# Editing an antibody against a helix-turn-helix protein

The target was a helix-turn-helix protein from Aminobacter sp. MSH1, possibly a single domain of it. The binder, an antibody Fv, sat on a patch of helices and loops that mixed hydrophobic side chains, acidic groups and exposed backbone.

Target sequence: MITPEQCRAARALVDLSREELANLSGTAHRTIVDFERAARQPRAATLDALRRALEQAGVIFLADGEQIAGGAGVRMTVGNLPCT

Starting design: VH: DVQLQESGPSLVKPSQTLSLTCSVTGDSVSGNRWSWIRKFPGNRLEYMGYVSSGGRTGYNPSLKSRISITRDTSKNQYYLDLNSVTTEDTATYYCANRFFSYWGQGTLVTVSA VL: DIVLTQSPATLSVTPGNSVSLSCRASQSLGYNLHWYQQKSHESPRLLIKYANLRESGIPSRFRGRGRGTRFRLSINSVETEDFGMYFCQQRLTEPPTFGGGTKLEIK

Modelled complex:
């Protein structure tokens, strides 16, 4: 399931507003606003619709440590917590 | 508001280097990807290449041995150099931003002896 | 390179009538297909991004649809300022590529 921060980052990579993502995904604009502000967790079907629309626009979502060839992007470091 | 404007000579002789400048206002050349596109007689559009943050470049393979795209962040400009031109390089040349939402007005460059 | 094939090459229409322009891709693009208008002596103008999202300031008579390999641009009730060239473009795979264009002209 994508996270609020992944959704914001993916939208930035392809230059989509929340309203434009709502149009592409068939999701209500308010739902995306509340999701990205972490105010509410949408249903799994809604999160899938958002992810699929962003993938169809050209975004690759990566699991931790996953290696997929693609264009320029950003990812979190593994293990933000102090621990080896 | 972002504006782009191409400048350079309108006539270039075969075998010479075609050199163009794109001047950008309303955005920083250093922070984004900036592209060159050309339109041939007969309305065929060709993406030529880009320069992006950190000075990284990417070129259309059809041009890679002849093309160079550079920038001067202090002047907020980026440049096209196309070496060893022929009459087949006659086209209108455009600069554009990353998502092609802003284009320059275009400059016609004729390659003729 | 991804090849985009536009059809028809020329489309003659009387103002007030509606038209549909076609763009076919040599491989799946998802939604990554964009439409441009270019009038004589002007720069290309982005009309539609990501197959169906109108750019700001574009009249609602312009509508994009499609996904994958087949895309259409519709213009309802064509106006005289709509005549010119229309290009599709993909940016999914480097290099970005353009279709050959459709000329929309007055009948």
């Amino acid at each position: 399931m994508i996270t609020p921060e992944q959704c914001r980052a993916a939208r930035a990579l392809v230059d989509l507003s929340r309203e434009e993502l709502a149009n592409l995904s068939g999701t209500a604009h308010r739902t995306i606003v509340d999701f990205e502000r972490a105010a509410r967790q949408p249903r799994a079907a809604t999160l899938d619709a958002l992810r699929r629309a962003l993938e169809q626009a050209g975004v690759i979502f990566l699991a931790d440590g996953e290696q997929i060839a693609g264009g320029a992007g950003v990812r979190m470091t593994v293990g933000n917590l102090p621990c080896t | 508001d972002v504006q782009l404007q191409e400048s350079g000579p309108s006539l270039v002789k075969p075998s010479q280097t075609l050199s163009l400048t794109c001047s950008v206002t309303g955005d920083s050349v250093s922070g984004n990807r900036w592209s060159w596109i050309r339109k041939f007689p007969g309305n065929r559009l060709e993406y030529m290449g880009y320069v992006s943050s950190g000075g990284r470049t990417g070129y259309n393979p059809s041009l890679k041995s002849r093309i160079s795209i550079t920038r001067d962040t202090s002047k907020n400009q980026y440049y096209l150099d196309l070496n060893s031109v022929t009459t087949e390089d006659t086209a209108t040349y455009y600069c554009a931003n990353r998502f092609f939402s802003y284009w320059g007005q275009g400059t016609l460059v004729t390659v003729s002896a | 390179d991804i090849v985009l094939t536009q059809s028809p090459a020329t489309l003659s229409v009387t103002p007030g009538n509606s038209v549909s322009l076609s763009c076919r891709a040599s491989q799946s693009l998802g939604y990554n297909l964009h439409w441009y208008q270019q009038k004589s002596h002007e720069s290309p103008r982005l009309l539609i991004k990501y197959a169906n999202l109108r750019e700001s300031g574009i009249p609602s008579r312009f509508r994009g649809r499609g996904r994958g390999t087949r895309f259409r641009l519709s213009i309802n009730s064509v106006e005289t300022e709509d005549f010119g060239m229309y290009f599709c473009q993909q940016r999914l795979t480097e290099p970005p590529t353009f279709g050959g264009g459709t000329k929309l002209e007055i009948k």

Residues are numbered sequentially along each chain, not by an antibody scheme. The target's site spanned Leu13 to Leu16, helical residues Glu20, Asn23 and Leu24, and a further stretch including Ala53, Gln56, Ala57 and Gly58. All structures and outcomes here were computed, and none was confirmed by experiment. Each candidate was made from the best design so far and compared with it.

## 1. Light Y31W + E55M

Light Tyr31 lay against target Leu24 and Gln56, sharing a backbone hydrogen bond with the latter, while light Glu55 had no steady contact. Predicted binding was essentially unchanged, and neither edit was kept. Trp31 also reached target Ala53 but lost the hydrogen bond, and light Lys49 gained a salt bridge to target Asp15. Gains and losses may have cancelled.

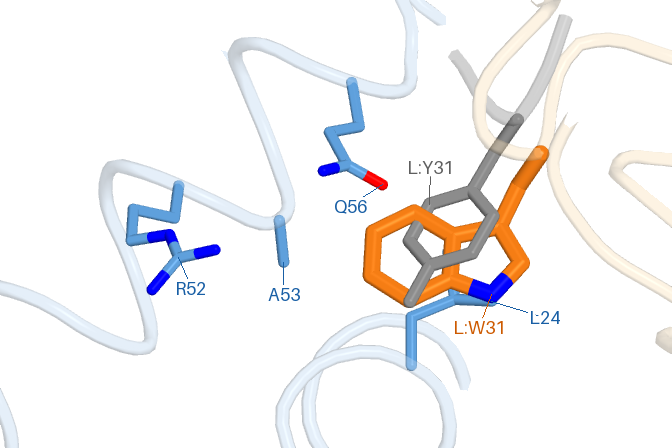
Light Y31W, with the old side chain gray, the new one orange, and target Leu24, Arg52, Ala53 and Gln56 blue. Here and below, any dashes link polar atoms that lie close in one sampled model; the text counts only contacts that most of the models share.

## 2. Heavy R98F + F99M

Heavy Arg98 hydrogen-bonded to the backbone of target Leu13, and heavy Phe99 rested on target Val14 and Asp15. The modelled interaction got much weaker. The antibody could no longer be placed reliably, perhaps partly because phenylalanine's side chain cannot donate that hydrogen bond.

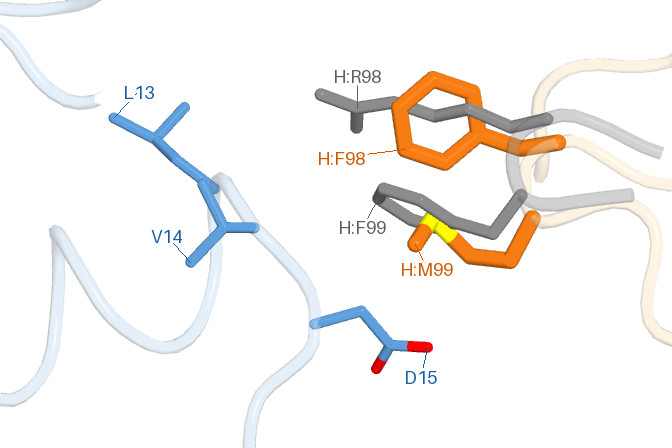
Heavy R98F + F99M beside target Leu13, Val14 and Asp15.

## 3. Light Y31R + L53I

Both original residues touched target Leu24, with light Tyr31 also meeting target Gln56 and light Leu53 meeting target Glu20. This candidate came out behind in the prediction. Its placement was uncertain, but a charge and a differently branched side chain may have suited Leu24 less well.

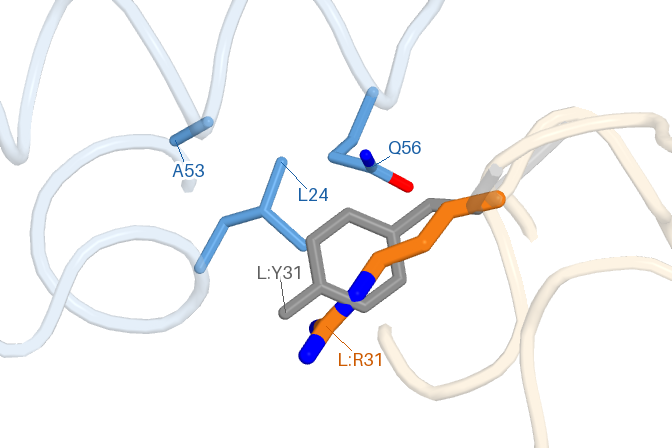
Light Y31R near target Leu24, Ala53 and Gln56.

## 4. Light N32T + Y50L

Light Asn32 hydrogen-bonded to the target backbone at Ala57. Light Tyr50 did so at Val14 while covering target Val14, Leu16 and Ala57. Predicted binding was greatly reduced, and no dependable arrangement emerged. Leucine lacks tyrosine's broad ring and hydroxyl, one plausible cause.

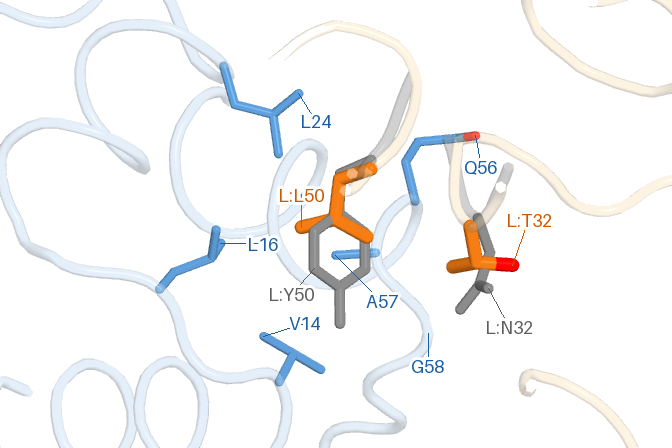
Light N32T + Y50L with target Val14, Leu16 and Ala57.

## 5. Light Y31E + L53Y

An acid replaced light Tyr31 and a ring replaced light Leu53, both neighbors of target Leu24. The pair was predicted to impair binding severely. The new contacts were unclear, though charge beside a hydrophobic residue or crowding by the ring could have been responsible.

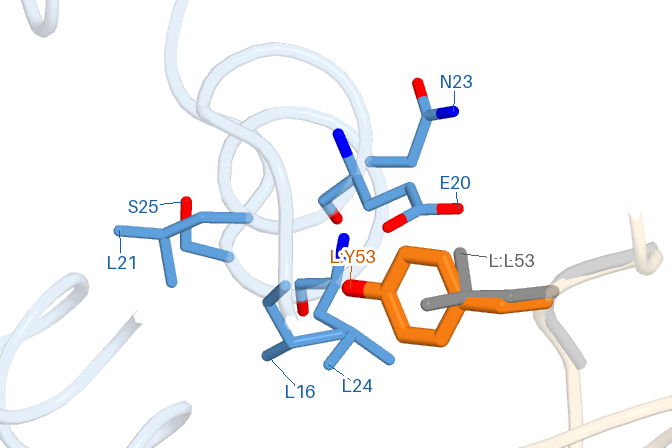
Light L53Y overlaid on the earlier pose, near target Glu20, Asn23 and Leu24.

## 6. Light N32I + L53K

These edits removed the light Asn32 amide that bonded to target Ala57 and the light Leu53 side chain touching target Glu20 and Leu24. The candidate fell far behind in the prediction and had no settled position. Lysine could in principle pair with Glu20, but that possibility apparently did not offset the losses.

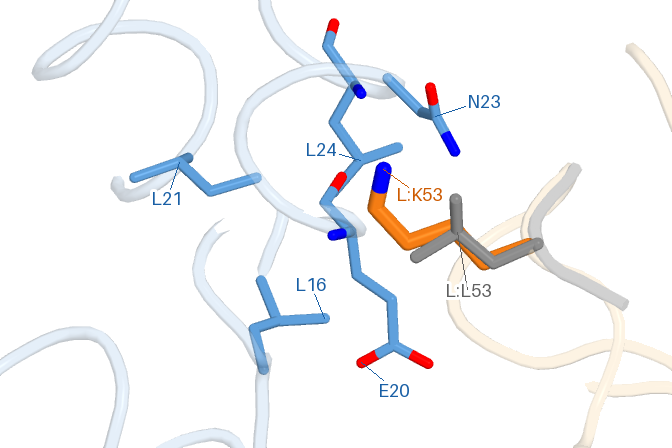
Light L53K overlaid on the earlier pose, near target Leu16, Glu20 and Leu24.

## 7. Light Y31D + N52D

Aspartates replaced light Tyr31, which leaned on target Leu24 and Gln56, and light Asn52, which only grazed Leu24. The modelled interaction became far weaker, leaving the geometry in doubt. Two negative charges were probably a poor match for a partly hydrophobic, already acidic site.

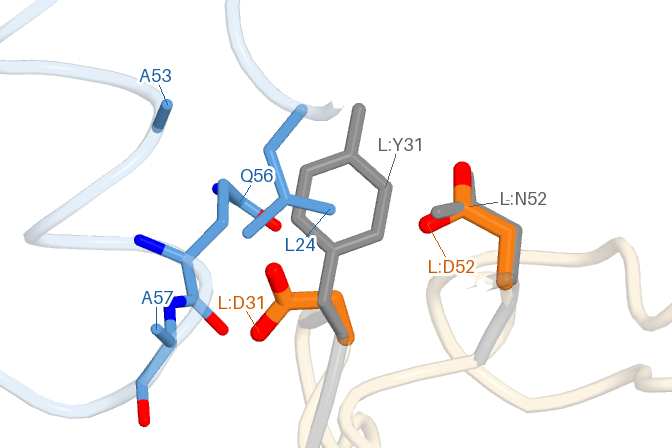
Light Y31D + N52D on the earlier pose, with target Leu24, Ala53 and Gln56.

## 8. Light Y50R + L53Q

Light Tyr50 and Leu53 together covered target Val14, Leu16, Glu20, Leu24 and Ala57. With polar replacements, predicted binding was sharply reduced. No trustworthy structure resulted, but flexible polar side chains likely shielded this mostly nonpolar surface less well.

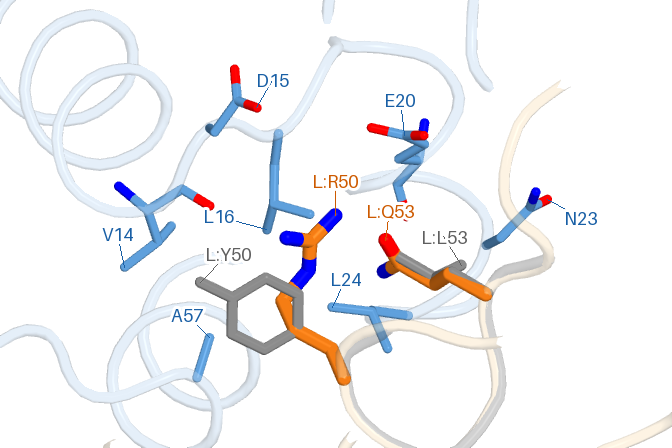
Light Y50R + L53Q on the earlier pose, with target Val14, Leu16, Glu20 and Leu24.

## 9. Light Y31T + K49Y

Light Tyr31 contacted target Leu24 and Gln56, and light Lys49, a framework residue, formed a salt bridge with target Glu20. The prediction put this candidate far behind. Its contacts could not be assigned, although losing the ring at one position and the positive charge at the other could both have mattered.

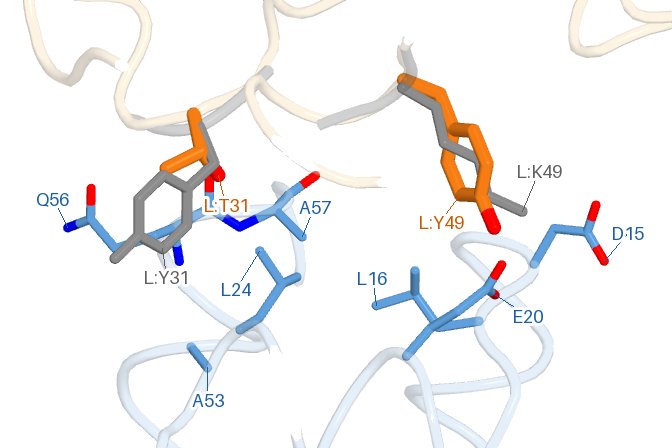
Light Y31T + K49Y on the earlier pose, with target Asp15, Glu20, Leu24 and Gln56.

## 10. Light Y31Q + L53H

Light Tyr31 and Leu53, both in contact with target Leu24, gave way to more polar residues. Predicted binding was much reduced, and the complex was poorly defined. Leu24 may have needed more hydrophobic partners.

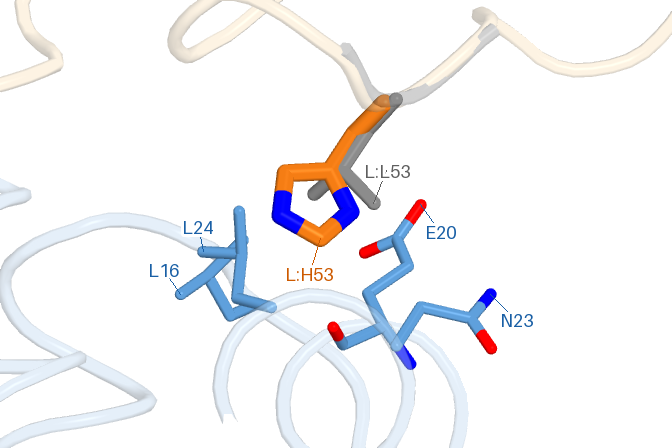
Light L53H overlaid on the earlier pose, near target Glu20, Asn23 and Leu24.

## 11. Heavy F99W + light L53V

Heavy Phe99, against target Val14 and Asp15, grew larger, while light Leu53, against target Glu20 and Leu24, shrank. The modelled interaction got much weaker, with no reliable placement. Both replacements were hydrophobic, suggesting that size and shape mattered too.

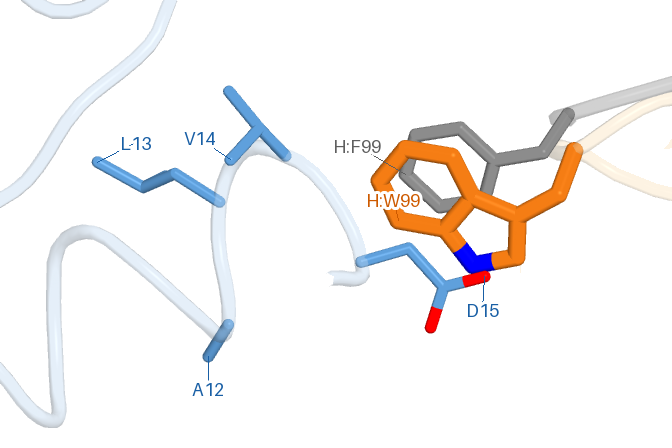
Heavy F99W beside target Ala12, Leu13, Val14 and Asp15.

## 12. Heavy R98M + light N32I

Heavy Arg98 and light Asn32 hydrogen-bonded to the target backbone at Leu13 and Ala57, respectively. Replacing them was predicted to impair binding greatly. The resulting structure was uncertain, but these nonpolar side chains may have left the backbone groups without partners.

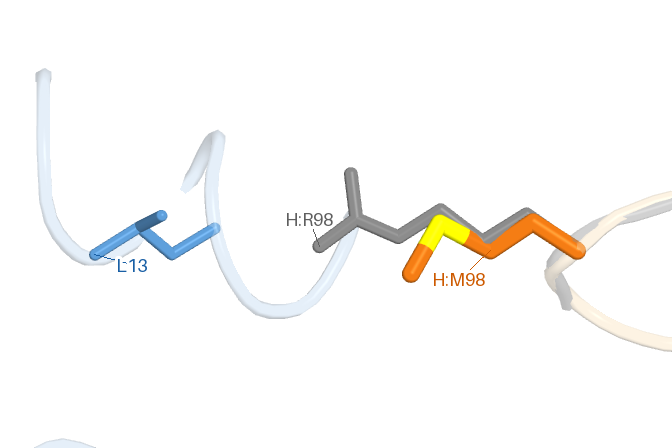
Heavy R98M on the earlier pose, beside target Leu13.

## 13. Light N32G + E55M

Light Asn32, bonded to target Ala57, lost its side chain, and light Glu55, with no lasting contact, became methionine. Predicted binding was improved, and both edits were carried forward.

Gly32 only brushed target Gln56, and Met55 made no steady contact. Light Lys49 again gained a salt bridge to target Asp15, as in candidate 1, so removing Glu55's charge may have freed the lysine. Glycine may also have eased the loop's fit, but neither edit was tested alone.

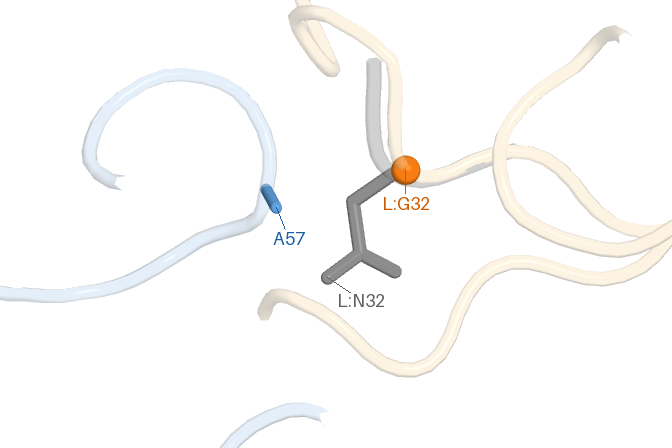
Light N32G beside target Ala57.

## 14. Light N52K + P96V

Light Asn52 scarcely reached target Leu24, and light Pro96 had no regular contact. The modelled interaction got stronger, making this the best design so far. Lys52 lay along target Asn23 and Leu24 and hydrogen-bonded to the Asn23 backbone, while light Leu53 also gained contact with Asn23. Lysine's reach plausibly helped, although Val96, still without a steady contact, could have acted indirectly.

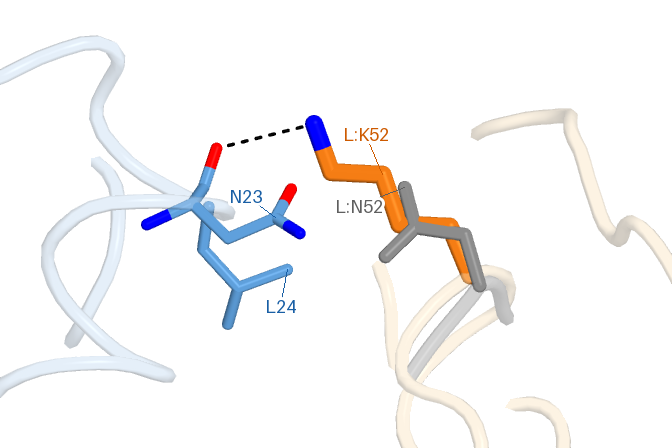
Light N52K with target Asn23 and Leu24.

## 15. Heavy F99L + light Y31R

Heavy Phe99 touched target Val14 and Asp15. Light Tyr31 covered target Leu24 and Gln56, by now hydrogen-bonding to the backbone of each. This candidate came out far behind in the prediction. Leu99 lost Val14, Arg31 lost Leu24, and light Arg67 stopped resting on Gln56. Uncovering two hydrophobic target residues was a likely cost.

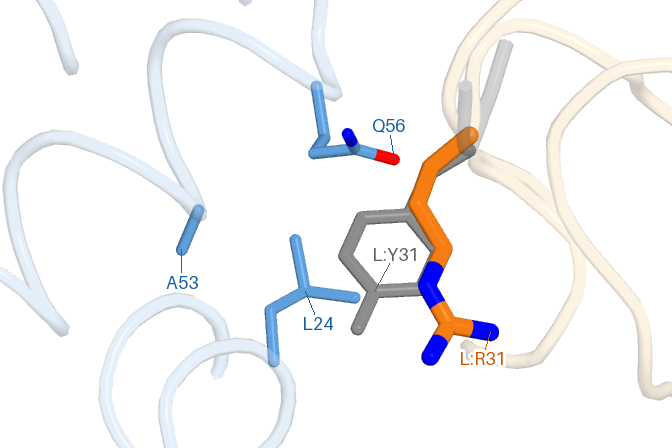
Light Y31R beside target Leu24, Ala53 and Gln56.

## 16. Light Y31W + K52I

Light Tyr31 and Lys52 both touched target Leu24, and they hydrogen-bonded to the target backbone at Leu24 and Asn23, respectively. The edits were predicted to improve binding, and both were kept.

Those two hydrogen bonds disappeared, as did light Arg67's packing against target Gln56. Trp31 and Ile52 both lay against Leu24, and Trp31 retained the contact and backbone bond with Gln56. Hydrophobic coverage may have outweighed the lost bonds. Y31W had brought no net gain in candidate 1, so any benefit from it may have depended on the other edits.

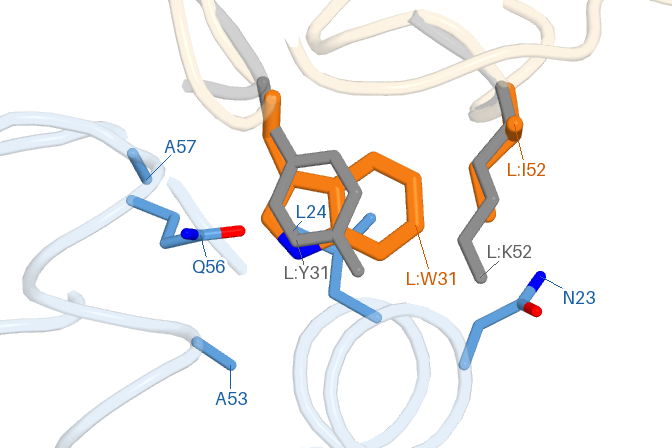
Light Y31W + K52I with target Asn23, Leu24 and Gln56.

## 17. Light Y50M + L53F

Light Tyr50 covered target Val14, Leu16, Leu24 and Ala57 and bonded to the Val14 backbone. Light Leu53 touched target Glu20, Asn23 and Leu24. Predicted binding was greatly reduced. Phe53 added target Leu16 and light Leu92 reached target Gly58, but Met50 lost Leu24 and the hydrogen bond, which probably mattered more.

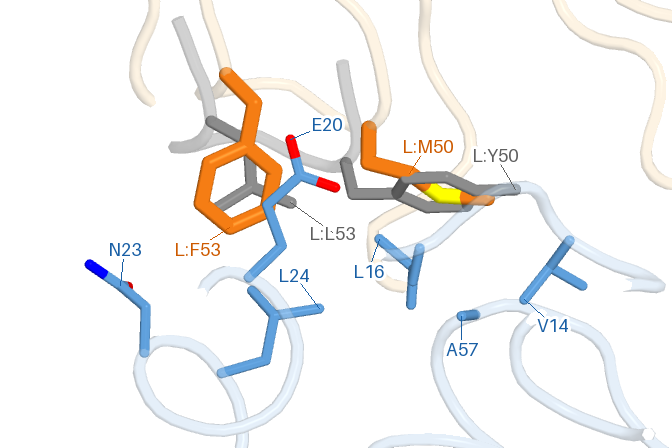
Light Y50M + L53F with target Val14, Leu16, Glu20 and Leu24.

## The final design

Candidate 16 was the best overall, far ahead of the start in the prediction and with a confidently modelled interface. It carried light Y31W + N32G + N52I + E55M + P96V and an unchanged heavy chain.

Final design: VH: DVQLQESGPSLVKPSQTLSLTCSVTGDSVSGNRWSWIRKFPGNRLEYMGYVSSGGRTGYNPSLKSRISITRDTSKNQYYLDLNSVTTEDTATYYCANRFFSYWGQGTLVTVSA VL: DIVLTQSPATLSVTPGNSVSLSCRASQSLGWGLHWYQQKSHESPRLLIKYAILRMSGIPSRFRGRGRGTRFRLSINSVETEDFGMYFCQQRLTEPVTFGGGTKLEIK

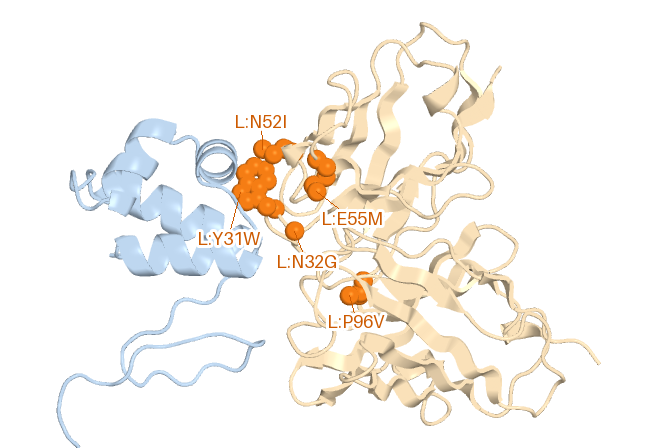
The final complex, with the target pale blue, the binder pale orange and side chains that differ from the start as orange spheres.

## What this target wants

The predictions favored hydrophobic cover for target Leu24: a large aromatic at light 31, isoleucine at light 52 and leucine at light 53. They also favored tyrosine at light 50, spanning target Val14, Leu16, Leu24 and Ala57 while bonding to the backbone, and phenylalanine at heavy 99 over target Val14 and Asp15.

Polar contacts completed the interface. Heavy Arg98 bonded to the target Leu13 backbone, light Arg67 bonded to target Gln56, and light Lys49 paired with target Asp15 and Glu20. Glycine at light 32 and methionine at light 55 were favored together, despite making little direct contact.

Because edits came in pairs, the warnings for single positions remained inferences. The predictions argued against nonaromatic polar or charged residues at light 31, threonine or isoleucine at light 32, and replacing light Lys49, Tyr50 or Leu53 or heavy Arg98 or Phe99. At light 53 and heavy 99, even similar hydrophobic side chains appeared only in candidates with reduced predicted binding.